# Reading a Binder Interface on Dynein Light Chain Tctex-Type 1

## The surface under the binder

The target is dynein light chain Tctex-type 1, a small subunit of the dynein motor. The binder, a single chain of 87 residues, covers a face built mostly from the target's strands. Val71, Met73, Ile108 and Phe112 give this face a greasy centre. Around them lie charged and polar residues: Lys65 on one side, Arg99 and Tyr106 on another, and Asp89 near the binder's helix. The target's own helix adds Leu54 at the border.

Target sequence: MDENLNSIVSEETTFPVDDVSKIIKSAVEEVIERNTYQHSKVKQWSDKIVEQVLNHLKDLNKSFKYITTCVIMQKNGAGFHTASSCFWDPATDGSCTVRWENKSMYCIISVFGLAI

Starting binder sequence: QEDFNFEIGEVIVLDKDDDKVLGPAVGFTRPPKDDEEAELIIDNLQKAQKKGVKKAAKLLKEKKAKKAKIVISFDENGEAKVEVTVQ

Backbone model:
Amino acid sequence: MDENLNSIVSEETTFPVDDVSKIIKSAVEEVIERNTYQHSKVKQWSDKIVEQVLNHLKDLNKSFKYITTCVIMQKNGAGFHTASSCFWDPATDGSCTVRWENKSMYCIISVFGLAI
Amino acid sequence: QEDFNFEIGEVIVLDKDDDKVLGPAVGFTRPPKDDEEAELIIDNLQKAQKKGVKKAAKLLKEKKAKKAKIVISFDENGEAKVEVTVQ
């Protein structure tokens, strides 16, 4: 089966979208899910999220160098949304972005995998 | 009318020998006015991040650097500026 050889790529070189998505969602929920937006805490929270994500990415033993970004943005007024999603962007190859929100804030987390 | 400022901090590319973690600092002088402005900012942010990462990847290869810093800022019109440096 020709397609098996081409579709069975080395785990070391395949961007692990599902694992990355789970890592991101777990990190953001652990750090800020129960928090209300506080401008003075944003840097602390984003640093913790990025640190947790990067530490778990190391455990995947992939040959990627990772860039992790986390942006927290206050909502205007209390919104009642609890949603998260992750999507693959074919233009950036090797990336996963989660748009997360709670009542008081948005959090946008991206992981980019660089095969360098 | 309130100025809208957004500042994202330093992003560090990790390899297995470098565990320094850096999260963005988000400095809005006010929240977005409504969901429509929030979506615009998020969409422009995502575009800027992709642009910054592509530039960071290119510079990391060309200069054999270990770390990249991507700084994203927004102007008064909600347009993003991207600045990338490497070490």
């Amino acid at each position: 089966m020709d397609e098996n050889l081409n579709s069975i790529v080395s785990e070391e070189t395949t961007f692990p979208v599902d694992d990355v998505s789970k890592i991101i969602k777990s990190a953001v929920e652990e750090v800020i899910e129960r928090n209300t937006y506080q401008h003075s805490k944003v840097k602390q929270w984003s640093d913790k999220i990025v640190e947790q994500v990067l530490n778990h990415l190391k455990d995947l033993n992939k040959s990627f160098k990772y860039i992790t970004t986390c942006v927290i943005m206050q909502k205007n007024g209390a919104g009642f949304h609890t949603a998260s999603s992750c999507f693959w962007d074919p233009a950036t190859d090797g990336s996963c972005t989660v748009r997360w929100e709670n009542k008081s804030m948005y959090c946008i987390i991206s992981v980019f995998g660089l095969a360098i | 009318q309130e100025d809208f400022n957004f500042e994202i901090g330093e992003v560090i590319v990790l390899d297995k020998d470098d565990d320094k973690v850096l999260g963005p600092a988000v400095g809005f002088t006010r929240p977005p006015k409504d969901d429509e402005e929030a979506e615009l900012i998020i969409d422009n942010l995502q575009k800027a991040q992709k642009k910054g990462v592509k530039k960071a990847a290119k510079l990391l290869k060309e200069k054999k650097a270990k770390k990249a810093k991507i700084v994203i800022s927004f102007d008064e019109n909600g347009e993003a500026k991207v600045e990338v440096t490497v070490q």

The binder meets this face with a long helix, a first strand and several loops. On the helix, Leu45 packs against the target's Val71 and Ile108, while Glu39 forms a salt bridge with Arg99.

Structures and effects on binding alike come from a structure prediction model's assessment of the interface, and nothing here is measured. Each variant carries one or more replacements on the best design so far, called the template. A variant predicted to bind better becomes the new template; otherwise its replacements are dropped.

## Loops and helix over Val71 and Met73

The first variant combines Leu22Thr, Val26Pro and Phe28Gln, all in loops. Together they seem, by prediction, to hurt binding badly. In the template, Val26 packs on the target's Val71 and Phe28 on its Met73, while Leu22 has no lasting contact. The model finds no placement of the variant that it trusts, so its new contacts cannot be read. A likely reason is that glutamine, polar and not aromatic, replaces phenylalanine poorly beside Met73.

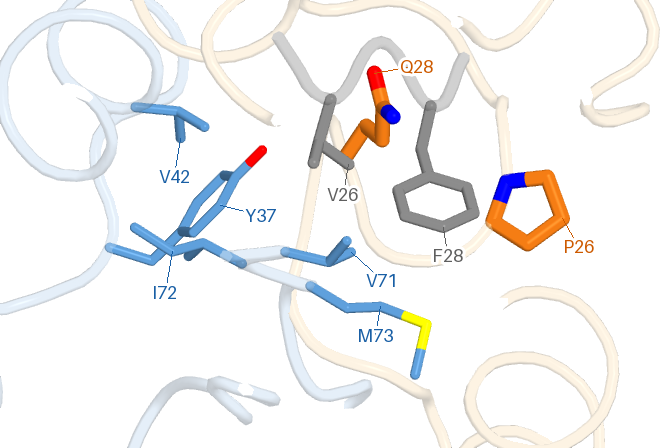
Val26Pro and Phe28Gln laid onto the earlier design's pose, near the target's Val42, Val71 and Met73; old side chains are gray, new ones orange and target residues blue. Dashes in these pictures mark polar contacts in a single prediction; the text follows the consensus of the predictions, so the two can differ.

The next variant pairs Pro31Asp, in a loop, with Leu45Lys, on the helix. This double substitution is predicted to reduce affinity for the target by a large margin. Pro31 packs on the target's Gln74 and Asn76, and Leu45 on Val71 and Ile108. Once more the predicted pose is too uncertain to interpret. Lysine probably brings an unwelcome charge to a greasy spot, though the two replacements cannot be separated.

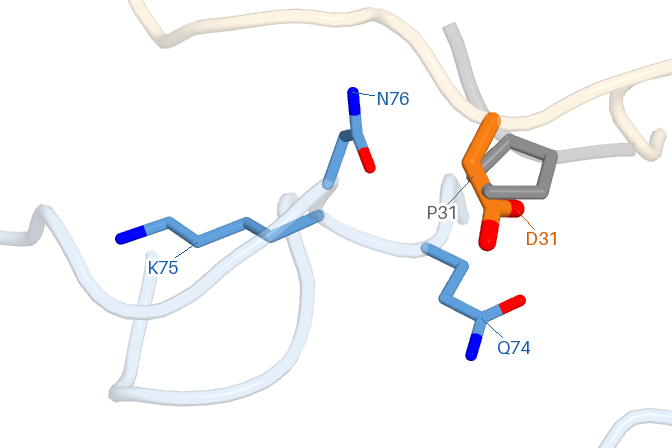
Pro31Asp beside the target's Gln74, Lys75 and Asn76.

Leu45 changes again in the next variant, to arginine, along with Val13Gln on the first strand and Lys61Leu on the helix. Predicted affinity is greatly decreased relative to the template. Val13 makes only slight contact with the target's Tyr66 and Ile67, and Lys61 has no lasting contact, so Leu45 is the one well-packed residue replaced. No reliable pose emerges. Arginine, like lysine, would put a positive charge against Val71 and Ile108, which may be the main difficulty.

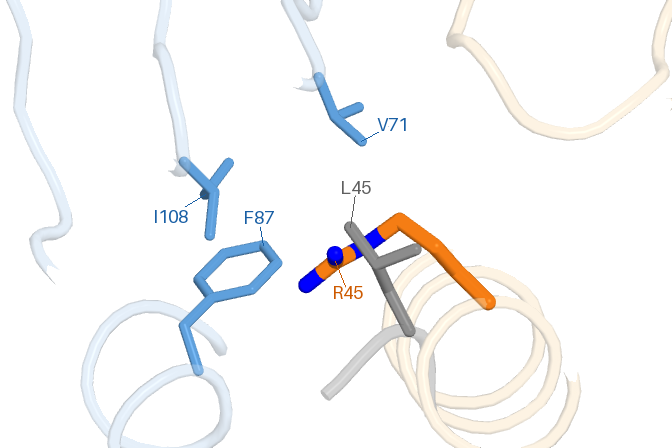
Leu45Arg near the target's Val71, Phe87 and Ile108.

## The middle of the helix and the proline loop

The next variant joins Gly23Ala, in a loop, to Gln49Glu, on the helix. One would expect it, compared with the template, to bind the target more tightly, by a clear step. Gln49 hydrogen-bonds with the target's Thr69 and Ser110 and packs on Phe112. Glu49 keeps all of this and also packs on Thr69. Residue 23 has no lasting contact before or after. Elsewhere, Ile12 now packs on Thr69, Leu14 on Ile67, and Asp19 forms a salt bridge with Lys65, while Val21 loses its packing on Val50 and Leu54. The new salt bridge may help, but the gain belongs to the pair. Ala23 and Glu49 enter the template.

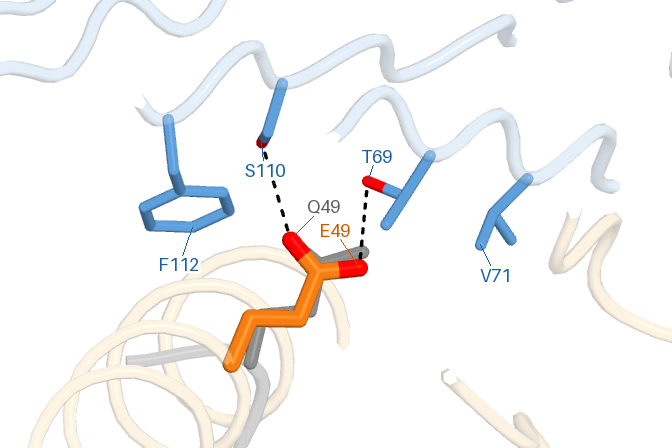
Gln49Glu facing the target's Thr69, Val71, Ser110 and Phe112.

The next variant brings Phe28Glu and Pro32Gln, both in loops. In summary, the prediction is a severe setback. Phe28 now packs on both Val71 and Met73 of the target, and Pro32 packs on Met73 as well. The variant's pose cannot be trusted, so what replaces these contacts is unknown. Glutamate's negative charge is probably ill suited to such greasy neighbors.

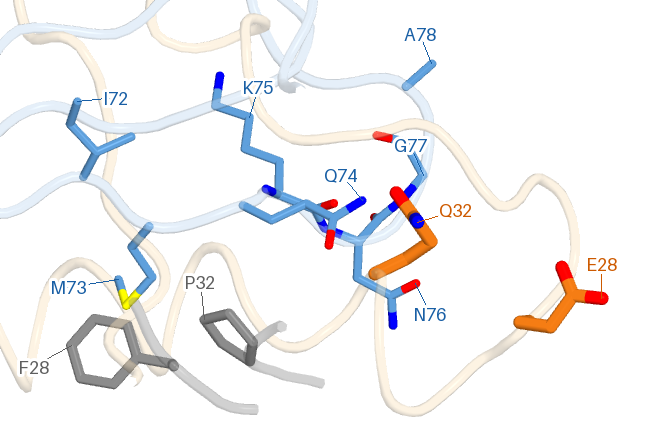
Phe28Glu and Pro32Gln laid onto the earlier design's pose, near the target's Met73, Gln74 and Asn76.

## The corner at Lys65

Three loop replacements come next: Ile8Met, Lys16Leu and Ala25Ser. Together they seem, by prediction, to help binding clearly. Residues 8 and 25 have no lasting contact in either version. Lys16 gives up a hydrogen bond from its backbone to the target's Lys65, and Leu16 only grazes Lys65 and Ile116. The salt bridge between the binder's Lys50 and the target's Asp89 also disappears. The contact list therefore does not explain the gain. One possibility is relief of repulsion, since Lys16 and Lys65 are both positive. Met8, Leu16 and Ser25 join the template.

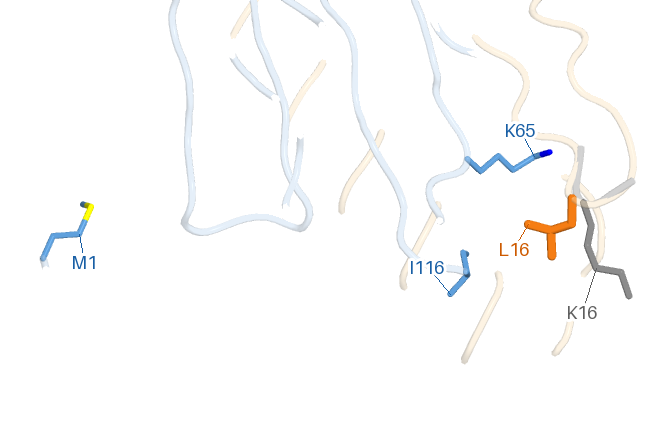
Lys16Leu beside the target's Met1, Lys65 and Ile116.

The next variant holds Val21Ser, in a loop, with Leu45Arg and Val53Thr, on the helix. The triple substitution is predicted to reduce affinity for the target greatly. Val21 lightly touches the target's Leu54 and Thr68, Leu45 packs on Val71 and Ile108, and Val53 packs on Phe112. All three replacements are more polar than the originals, and the model no longer commits to a pose. The charge at position 45 is again a plausible cause, but not an isolated one.

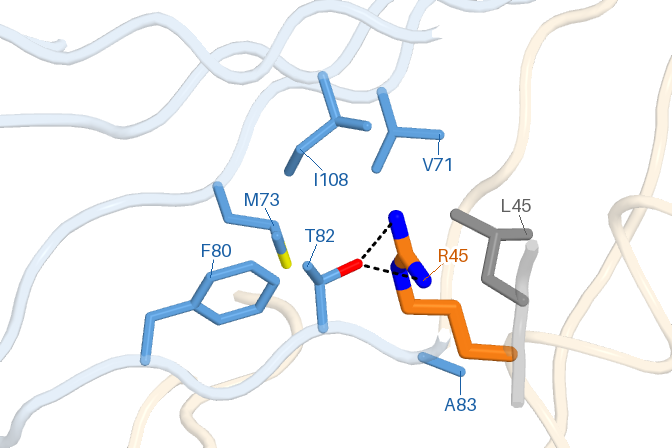
Leu45Arg near the target's Val71, Met73 and Ile108.

Next come Thr29Pro, in a loop, and Ser73Thr, on the binder's second strand. Predicted affinity is clearly decreased relative to the template. Neither position has a lasting contact with the target before or after the change, and Ala23 even gains packing on Thr69. The contacts offer no explanation for the loss.

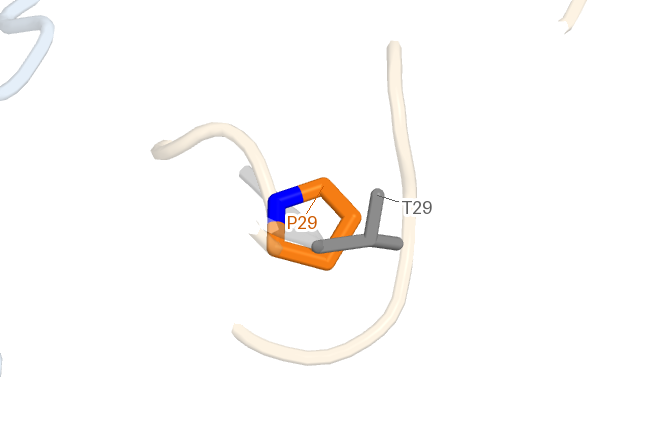
Thr29Pro, with no target residue close enough to be drawn.

## Acidic side chains on the strand, loops and helix

The next variant carries Glu10Ile, on the first strand, and Asp35Leu, on the helix. One would expect it, compared with the template, to bind the target more weakly, and plainly so. Glu10 packs on the target's Val71, whereas Ile10 only brushes it. Asp35 hydrogen-bonds with Tyr106, and Leu35 keeps just a faint contact there. The Lys50 to Asp89 salt bridge returns without rescuing the prediction. Leucine's side chain cannot form hydrogen bonds, which may account for part of the loss.

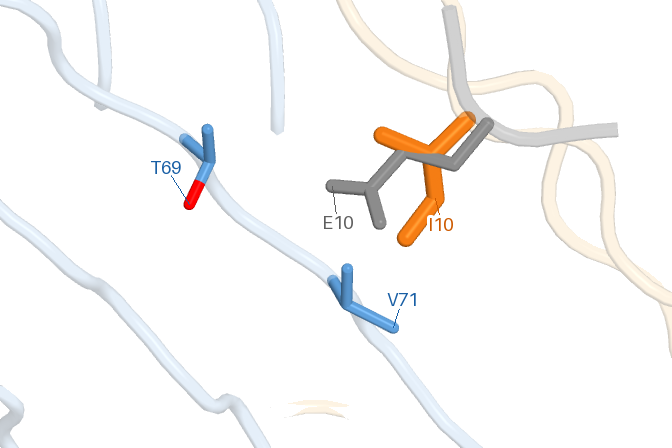
Glu10Ile near the target's Thr69 and Val71.

Three loop positions change in the next variant: Glu7Ser, Leu16Phe and Asp19Asn. In summary, the prediction is a clear setback. Glu7 loses its hydrogen bond with the target's His39. Phe16 gains ground, packing on Lys65 and Leu114 and making a backbone hydrogen bond to Lys65. Asn19 still packs on Lys65 but has no salt bridge, and Asp18 loses its own backbone hydrogen bond to Lys65. Asparagine is neutral, so the lost attraction to Lys65 may outweigh the added aromatic contact.

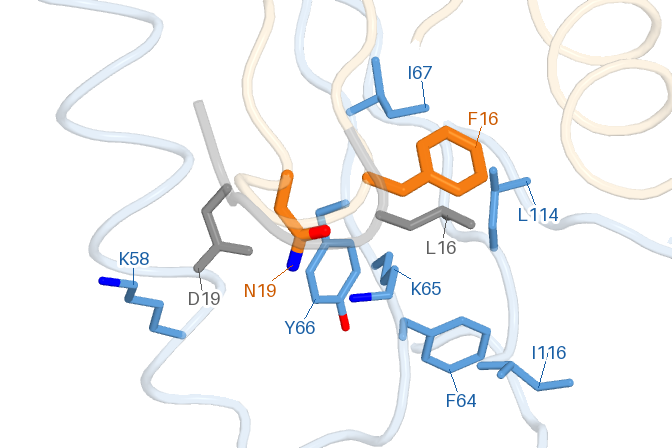
Leu16Phe and Asp19Asn around the target's Lys65, Leu114 and Ile116.

The next variant combines Leu14Ile, on the first strand, with Glu49Pro, on the helix. The pair seems, by prediction, to hurt binding clearly. Residue 14 packs on the target's Ile67 either way. Pro49 keeps its packing on Phe112 but loses that on Thr69, together with the hydrogen bonds to Thr69 and Ser110. Nearby, Asp43 loses its salt bridge with Arg99 and Gln46 its hydrogen bond to the same residue. Proline fits poorly within a helix, which may explain why the disturbance spreads.

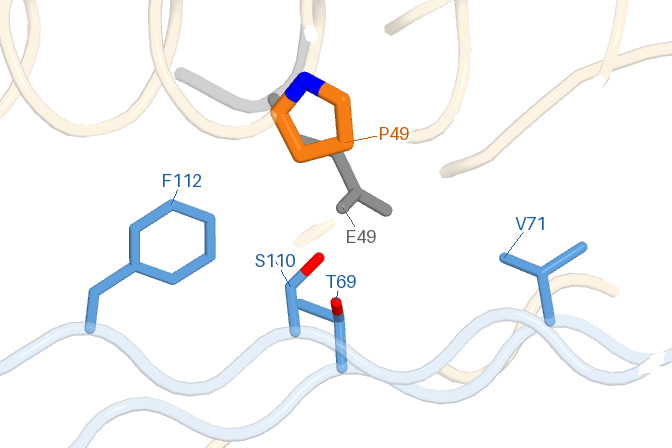
Glu49Pro facing the target's Thr69, Val71, Ser110 and Phe112.

Glu7Ile and Val26Ala, both in loops, make up the next variant. This double substitution is predicted to reduce affinity for the target, again by a clear step. Ile7 has no lasting contact where Glu7 hydrogen-bonds with the target's His39. Val26 lightly touches His39, Val42 and Lys43, while Ala26 lightly touches Val71 instead. Isoleucine's side chain cannot replace the lost hydrogen bond, a probable part of the cost.

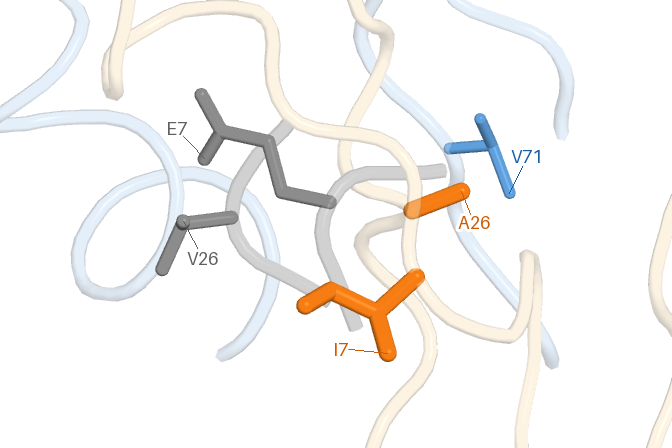
Glu7Ile and Val26Ala, with the old binder laid onto the new pose, near the target's Val71.

The next variant contains Glu10Leu, on the first strand, with Glu39Arg and Asp43Ser, on the helix. Predicted affinity is clearly decreased relative to the template. Leu10 only skims the target's Val71, where Glu10 packs. Glu39 and Asp43 both form salt bridges with Arg99; Arg39 has no lasting contact and Ser43 only a light one. Val53 gains packing on Ile67. Arginine at position 39 would probably repel Arg99, since both are positive.

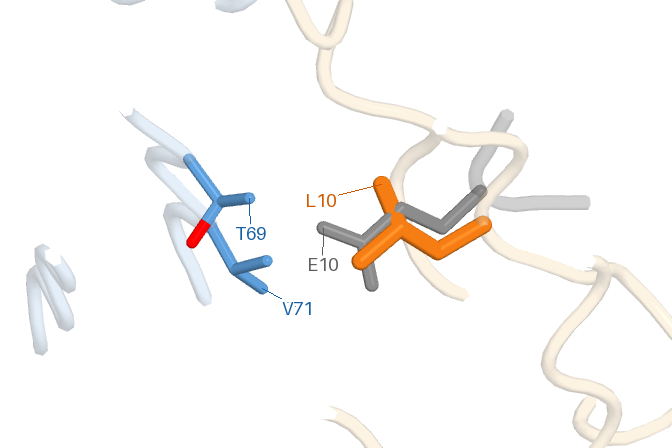
Glu10Leu near the target's Thr69 and Val71.

## Strand, loops and helix together

The next variant unites Ile12Leu, on the first strand, with Asp19Asn and Pro31Gly, in loops. One would expect it, compared with the template, to bind the target much more weakly. Residue 12 packs on the target's Thr69 in both versions. Asn19 packs on Lys65 without Asp19's salt bridge. Pro31 packs on Gln74 and Asn76, but Gly31 merely grazes Gln74. Glycine has no side chain to fill that space, so the loss may come from both loop positions.

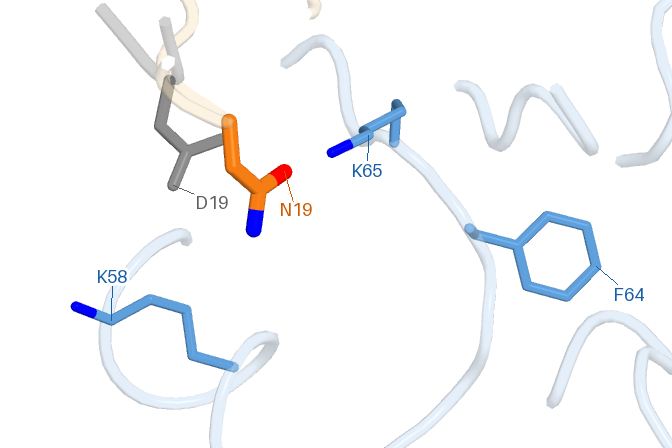
Asp19Asn near the target's Lys58, Phe64 and Lys65.

Neighboring loop residues change in the next variant, through Val26Glu and Gly27His. In summary, the prediction is a clear setback. Val26's light contacts with the target's His39, Val42 and Lys43 vanish, while residue 27 touches His39 slightly in both versions. Lys50 regains its salt bridge with Asp89. Such small changes explain the result only thinly; losing a hydrophobic side chain near Val42 may contribute.

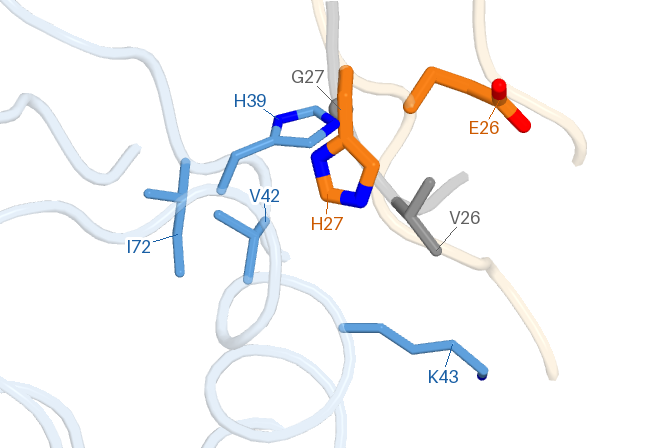
Val26Glu and Gly27His near the target's His39, Val42, Lys43 and Ile72.

The next variant has Ala23Val and Phe28Glu, in loops, and Glu49Ser, on the helix. Together they seem, by prediction, to hurt binding severely. Residue 23 trades faint contact with the target's Lys43 and Asp47 for faint contact with Cys70. Glu28 has none of Phe28's packing on Val71 and Met73. Ser49 only brushes Phe112 and loses both hydrogen bonds. Asp18 also loses its backbone hydrogen bond to Lys65, though Lys50 regains its partner Asp89. Glutamate, charged and not aromatic, is probably a poor stand-in for Phe28.

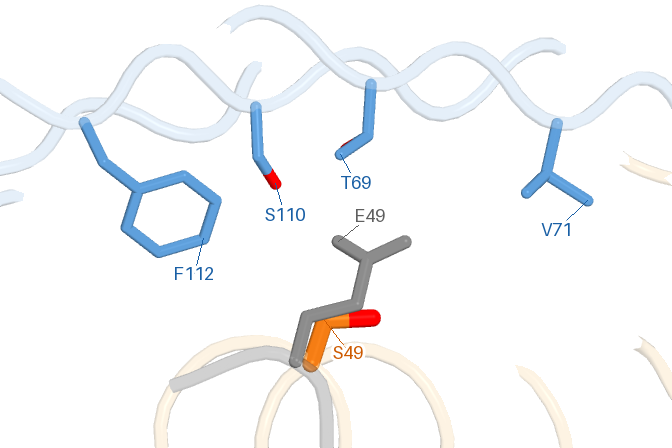
Glu49Ser facing the target's Thr69, Val71, Ser110 and Phe112.

The next variant pairs two more loop replacements, Phe4Tyr and Val21Ser. The double substitution is predicted to reduce affinity for the target clearly. Phe4 packs on the target's Met73, and Tyr4 has no lasting contact. Ser21 does pack on Ile67, Leu14 gains packing on Lys65, and Ala23 on Thr69. These gains do not offset the loss in the prediction. Tyrosine's added hydroxyl may suit Met73 less well than plain phenylalanine.

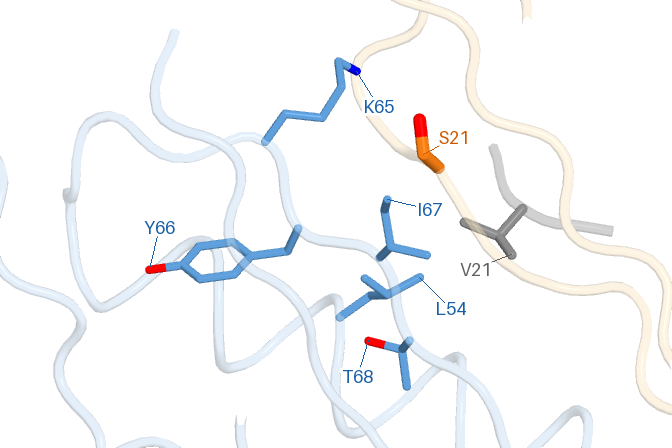
Val21Ser near the target's Leu54, Ile67 and Thr68.

Glu7His and Leu16Tyr, in loops, join Lys50Ser, on the helix, in the next variant. Predicted affinity is greatly decreased relative to the template. His7 loses the hydrogen bond with the target's His39. Tyr16 packs on Lys65 and makes a backbone hydrogen bond to it, yet Asp18 loses its own. Lys50 packs on Phe112, which Ser50 scarcely reaches. Serine is probably too short to cover that ring.

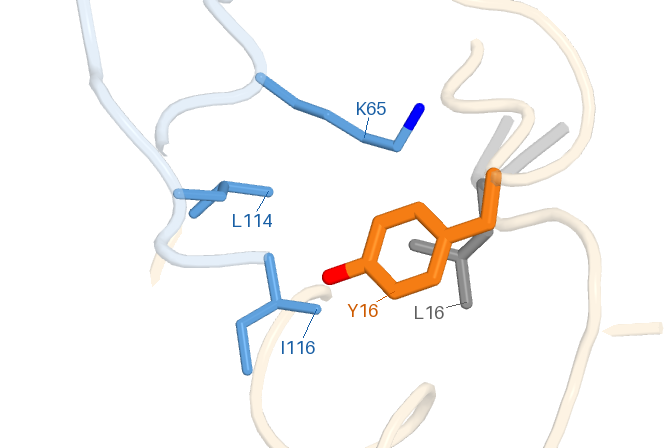
Leu16Tyr near the target's Lys65, Leu114 and Ile116.

The next variant brings Phe6Val and Pro32Asp, in loops, and Glu49Tyr, on the helix. One would expect it, compared with the template, to bind the target much more weakly. Phe6 packs on the target's Val71, Pro32 on Met73, and Glu49 on Thr69 and Phe112, with hydrogen bonds to Thr69 and Ser110. The model gives no dependable pose, so the fate of each contact is unknown. Aspartate's charge beside Met73 is one likely problem among several.

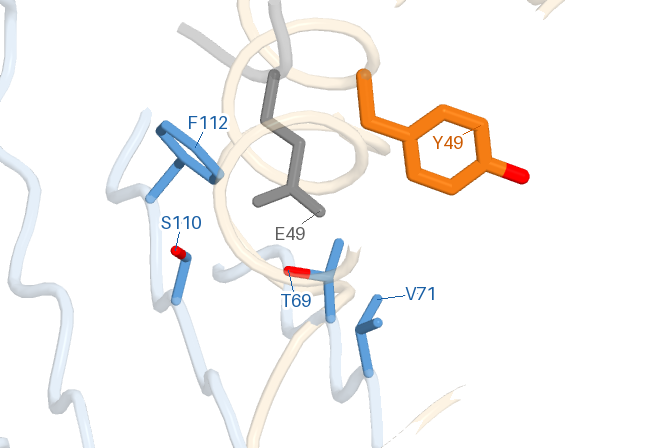
Glu49Tyr laid onto the earlier design's pose, facing the target's Thr69, Val71, Ser110 and Phe112.

## What this surface asks of a binder

The best design overall is the template that carries Ile8Met, Lys16Leu, Gly23Ala, Ala25Ser and Gln49Glu. It is predicted to bind far better than the starting design.

Final binder sequence: QEDFNFEMGEVIVLDLDDDKVLAPSVGFTRPPKDDEEAELIIDNLQKAEKKGVKKAAKLLKEKKAKKAKIVISFDENGEAKVEVTVQ

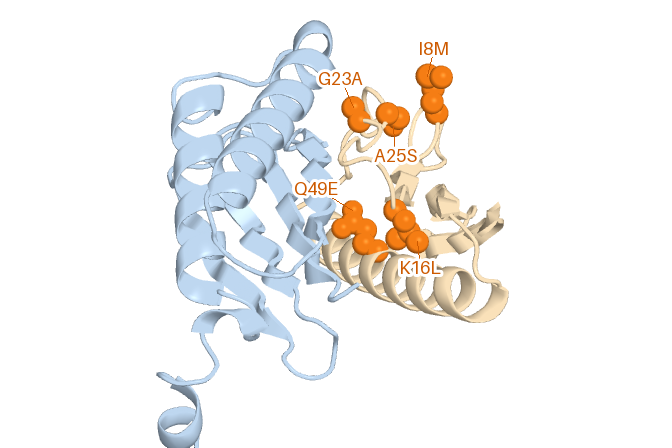
The whole final complex, with the target in pale blue, the binder in pale orange, and the side chains that differ from the start as orange spheres.

The predictions favor a greasy core on the binder. Leu45 serves Val71 and Ile108, and each variant that puts lysine or arginine there falls far. Phe28 covers Val71 and Met73, and variants with glutamine or glutamate fall just as far. Phe4, Phe6, Pro31 and Pro32 complete this patch, and no replacement tried at them appears in a better variant. Ile42 touches Met73, Arg99, Tyr106 and Ile108, but it is never tested.

Around the core, the predictions favor acidic side chains matched to the target's polar and positive residues: Asp19 to Lys65, Glu39 and Asp43 to Arg99, Glu7 to His39, and Asp35 to Tyr106. Glu49 belongs with Thr69 and Ser110; proline, serine and tyrosine there all occur in weaker variants. At position 16, leucine arrives with a gain, whereas the larger phenylalanine and tyrosine add contacts in variants that decline.

What to avoid, then, is charge against the greasy centre, and loss of acidic partners around it. More contacts do not guarantee a better prediction: the salt bridge between Lys50 and Asp89 returns in several weaker variants. Because every variant here combines replacements, these lessons describe positions that recur in losses or gains, not proven effects of single residues.